Interviewer: An arginine stands out on one strand of this site, facing both an acidic and a basic side chain of our nanobody. The target is a PemK/MazF family toxin of a type II toxin-antitoxin system, from the Terrabacteria group.

Target: MSDPIVVGDVVSARFPTQNPQGREQEGIRPALVIGVPQKLGIPRFPLIIVAPMTSDRNQIWAAASPTLYPQLATGEAGLPQNSIILLDQVRAIDSNRIVRYLGSLSSDRYRRIFNSLQTMLLP

Starting nanobody: EVQLLESGGGEVQPGGSLRLSCAASGFEISTTNISWYRQAPGKQREWVSVIERNGKIDYAESVKGRFTISRDNAKNTLYLQMSSLRAEDTAVYYCAKVAVGPSELLIYWGQGTLVTVKP

How do they meet?

Designer: All the structures and binding effects we discuss are computed predictions, not measurements. Numbering runs sequentially along each chain, without an antibody scheme. That arginine, target R14, forms a salt bridge with binder E52 and lies close to binder K56, both in CDR2. Binder L105, I107 and W109 pair their backbones with target I5, D3 and M1, while binder N33, Y37, W47 and V50 cover the target stretch from N96 to Y101.

Interviewer: The first round is L105F/I107Y, in CDR3. L105 rests against target I5, I48 and S95, while I107 has only its backbone bond to target D3. What happens?

Designer: The pair is predicted to destabilize the complex. Both backbone bonds survive. F105 trades target I48 for Q38, P46 and L47, and Y107 spreads over the target's N-terminal segment and Y101, hydrogen bonding to D9. Binder V98 loses target I5. The rings may crowd the strand pairing despite their added contacts, though neither mutation is isolated.

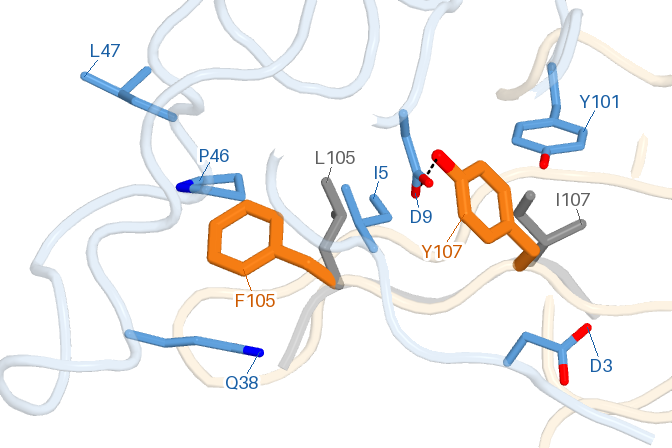
L105F/I107Y, with old side chains in gray, new ones in orange, and target D3, I5, D9, Q38, P46, L47 and Y101 in blue. Only one of the repeated predictions is pictured each time, with dashes for its possible hydrogen bonds; the description keeps to bonds found in a majority of the models.

Interviewer: What about R53I/V98K? R53, in CDR2, lies against target N96 and hydrogen bonds to it. V98, in CDR3, touches target I5 and I98.

Designer: Predicted affinity is lower. I53 has no lasting contact, and K98 keeps target I98 while bonding to the backbone of S95. Binder N33 loses target N96 and V99. Either the lost N96 contact or a charge beside hydrophobic residues could be responsible.

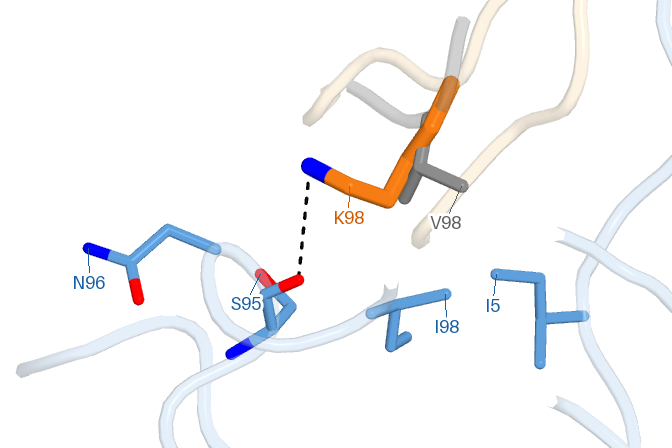
V98K beside target I5, S95, N96 and I98.

Interviewer: Next is E52W/I107H. E52 has the salt bridge to target R14 and touches V99, and I107 has its backbone bond to target D3.

Designer: This is predicted to be strongly deleterious. The nanobody can no longer be placed reliably, so there are no new contacts to read. Replacing a salt bridge with a bulky ring is a plausible cause, but the histidine may contribute.

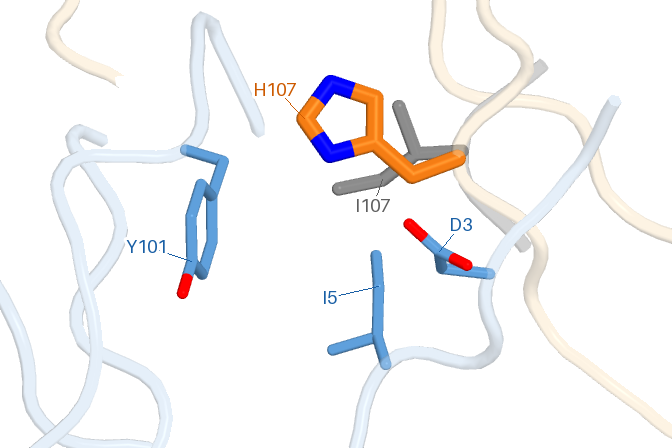
I107H with target D3, I5 and Y101.

Interviewer: And R53T alone, replacing the arginine that bonds to target N96?

Designer: It is predicted to destabilize the complex. T53 makes no persistent contact, and binder N33 again loses target V99. A short, beta-branched side chain probably suits this position poorly.

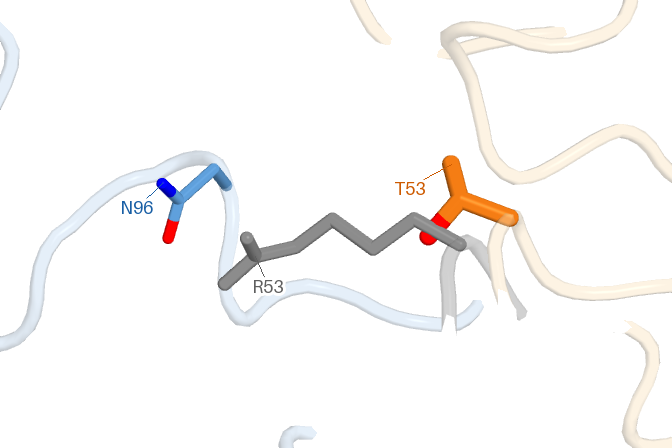
R53T near target N96.

Interviewer: How does I107L fare, at the position paired with the backbone of target D3?

Designer: It is predicted to be neutral, so the starting design remains the incumbent. L107 keeps that bond and touches target Y101. Binder R45 gains a salt bridge to target D3 and binder W109 meets target M1, while binder N33 loses target V99. Leucine seems to support the pairing as well as isoleucine does.

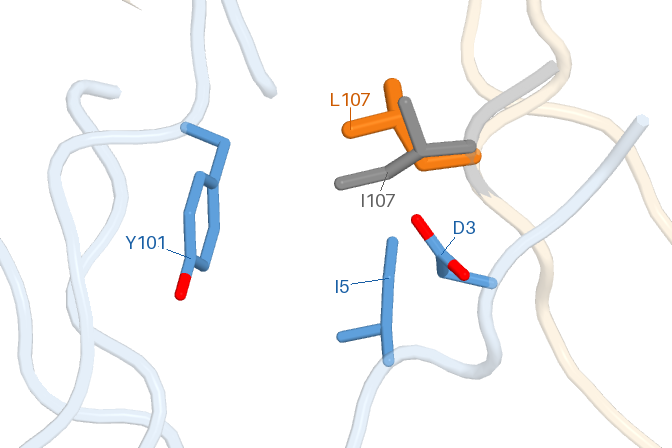
I107L among target D3, I5 and Y101.

Interviewer: G101T changes a CDR3 glycine that has no regular contact with the target. What follows?

Designer: Predicted affinity is higher, and this becomes the incumbent. The contacts don't explain it: T101 also stays off the target, and binder N33 and R53 lose their hydrogen bonds to target N96. Threonine allows fewer backbone conformations than glycine, so it might steady the loop.

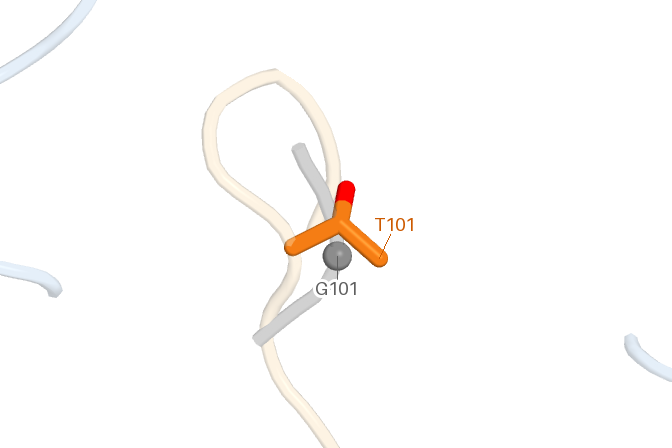
G101T, with no target residue near enough to draw.

Interviewer: Next door is P102W. The proline only grazes target Q38, I42 and P43.

Designer: That mutation is predicted to be deleterious and is dropped. W102 brushes only target I42, and binder L105 loses target S95. The large ring apparently finds no pocket and may disturb the loop.

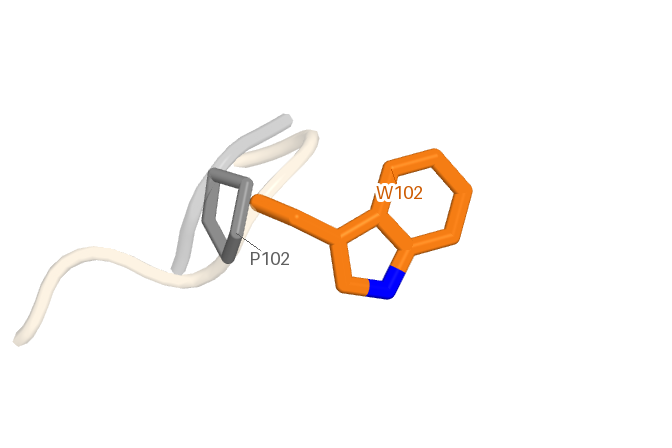
P102W, without any target residue in drawing range.

Interviewer: Then comes K56E/V100A. K56 sits against the like charge of target R14, and V100, in CDR3, rests on target P46.

Designer: Together they are predicted to stabilize the complex, and both are carried forward. E56 lightly touches R14, and A100 still rests on P46. Turning repulsion into attraction is the likeliest reason, although this round cannot separate the two mutations.

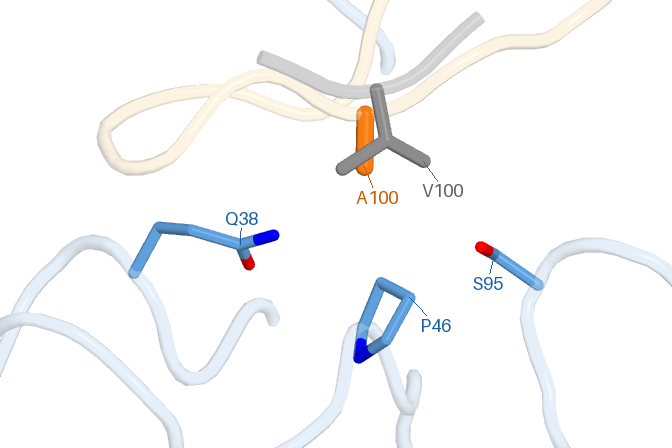
V100A with target Q38, P46 and S95.

Interviewer: What does P102A do to the proline skimming target Q38, I42 and P43?

Designer: Predicted affinity is about the same, so proline stays. A102 skims those residues plus target G41, and binder N33 loses target V99. This edge of the site seems to accept a small residue more readily than a bulky one.

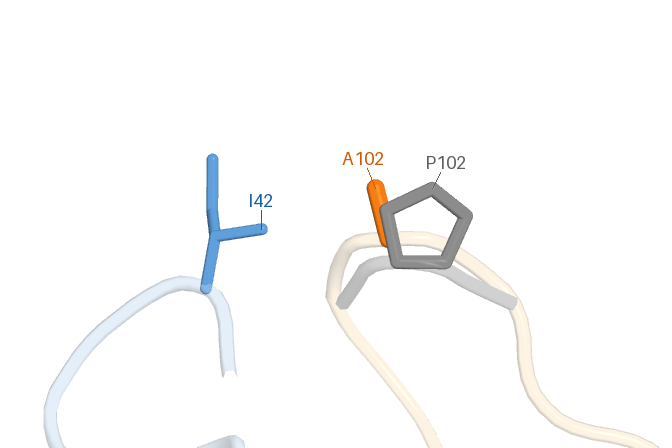
P102A next to target I42.

Interviewer: Now R53L. In the incumbent, R53 touches target N96 and once more shows its hydrogen bond.

Designer: The change is predicted to be neutral and is not kept. L53 only brushes N96, while binder N33 and A100 lose target V99 and P46, respectively. That suggests the arginine's hydrogen bond is dispensable, at least in this background.

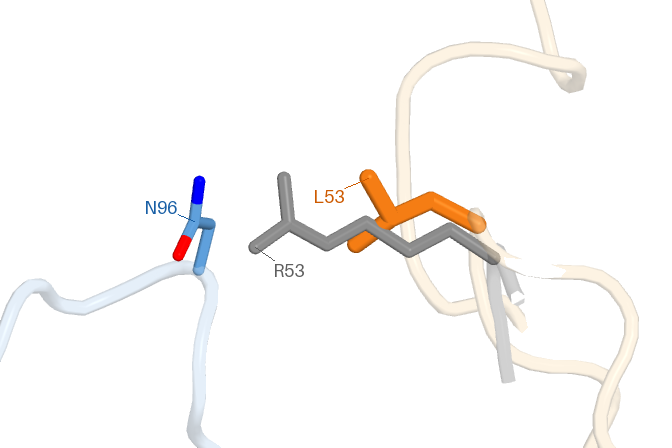
R53L beside target N96.

Interviewer: And R53K, starting from the same contacts with target N96?

Designer: Lysine is predicted to be beneficial and joins the incumbent. It makes only glancing contact with N96, so the contacts don't account for the gain. Perhaps a flexible chain with a smaller charged tip is easier to accommodate here.

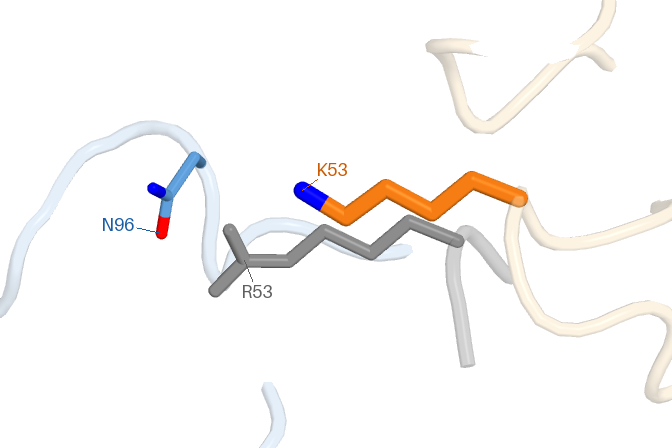
R53K and target N96.

Interviewer: K53H then replaces that lysine and its light touch on target N96. How does it compare?

Designer: Predicted affinity is lower, so lysine stays. H53 holds no stable contact. Histidine is shorter, stiffer and mostly uncharged, and any of those differences could matter.

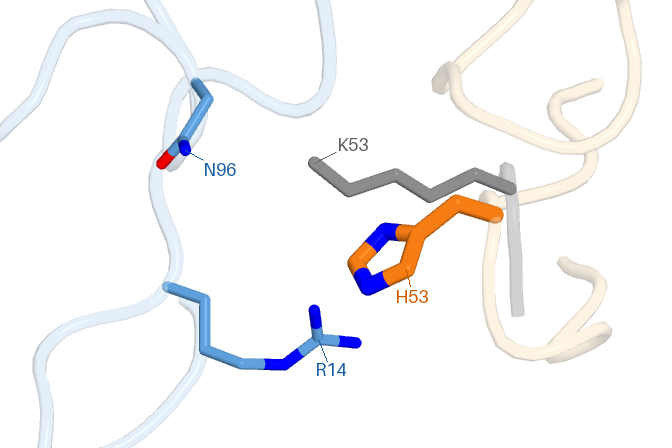
K53H with target R14 and N96.

Interviewer: Back in CDR3, L106A changes a leucine lying against target S2 and P4.

Designer: It is predicted to be neutral, and the incumbent stands. A106 just skirts target S2, D3, P4 and I5. The leucine's packing seems to add little, perhaps because the neighboring backbone bonds hold this segment.

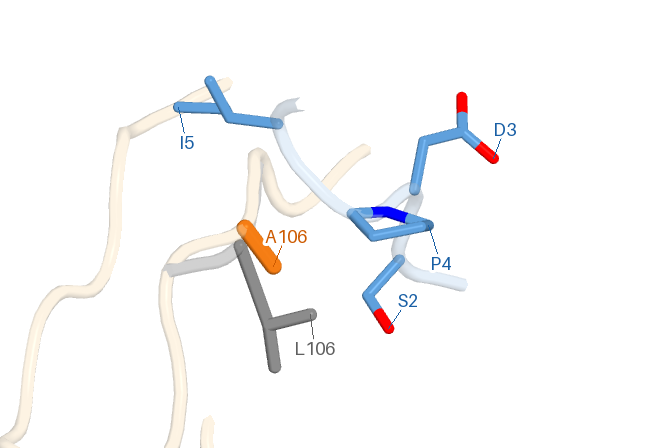
L106A along target S2, D3, P4 and I5.

Interviewer: What of S30G, at a CDR1 serine with no consistent target contact?

Designer: Predicted affinity is essentially unchanged, and serine remains. Glycine makes no lasting contact either, so the position probably lies outside the interface.

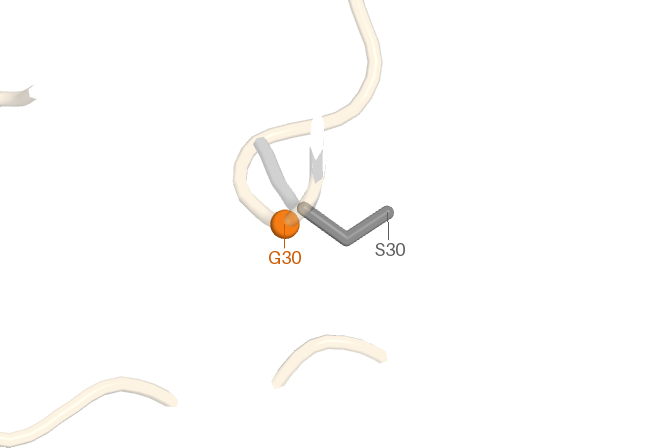
S30G, with no target residue close enough to appear.

Interviewer: Its neighbor I29 also has no settled partner on the target. What does I29V do?

Designer: It is predicted neither to stabilize nor to destabilize the complex, and is left behind. V29 stays clear too, and removing one carbon presumably changes the loop little.

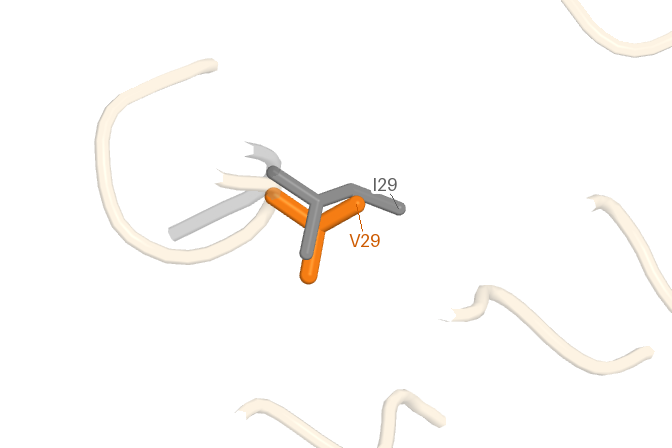
I29V, shown without target residues because none is close.

Interviewer: E28T/L106A combines a CDR1 glutamate that doesn't engage the target with the leucine on target S2 and P4.

Designer: The combination is predicted to be neutral, so neither is adopted. T28 remains unengaged, A106 again skirts the target's N-terminal segment, and binder K53 gains a hydrogen bond to the backbone of target N96. Both mutated positions appear tolerant.

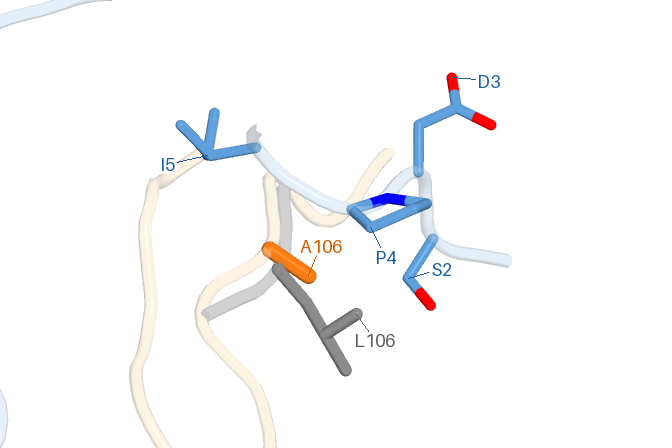
L106A from this pair, with target S2, D3, P4 and I5.

Interviewer: And S103A, where the CDR3 serine grazes target Q38?

Designer: Predicted affinity holds level, and serine is retained. A103 grazes Q38 in the same way, suggesting that the hydroxyl contributes little.

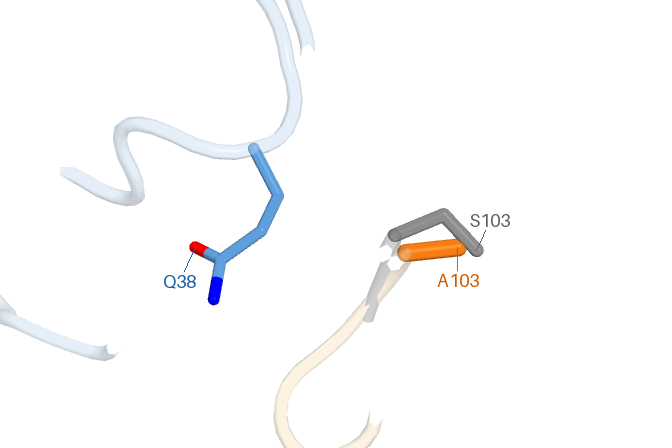
S103A near target Q38.

Interviewer: Which design comes out best overall?

Designer: The one carrying R53K/K56E/V100A/G101T: EVQLLESGGGEVQPGGSLRLSCAASGFEISTTNISWYRQAPGKQREWVSVIEKNGEIDYAESVKGRFTISRDNAKNTLYLQMSSLRAEDTAVYYCAKVAATPSELLIYWGQGTLVTVKP

Its predicted affinity is far higher than that of the start, with moderate confidence in the modelled interface. In this model, binder E52 and E56 both form salt bridges with target R14.

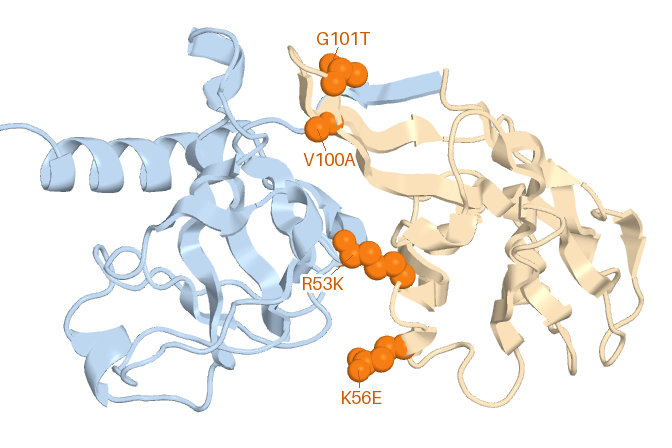
The whole final complex, with the target pale blue, the binder pale orange, and side chains that differ from the start as orange spheres.

Interviewer: So what does this target want from a binder?

Designer: The predictions favor backbone pairing of binder 105, 107 and 109 with target I5, D3 and M1, with aliphatic side chains at 105 and 107. Alongside it, the best design keeps binder N33, Y37, W47, V50 and V98 against target I98 through Y101, although none of those is varied alone. Target R14 appears to prefer acidic partners at binder 52 and 56, with the caveat that the evidence comes from paired mutations.

The predictions also favor lysine at binder 53 and threonine over glycine at binder 101, while alanine at binder 100 suffices to cover target P46. Binder 28, 29, 30, 103 and 106 tolerate the smaller residues tried. They disfavor threonine or histidine at binder 53, tryptophan at binder 102, and the pairs L105F/I107Y, R53I/V98K and especially E52W/I107H. Across these rounds, matching charge and keeping CDR3 side chains modest in size seem to serve predicted affinity better than adding contacts.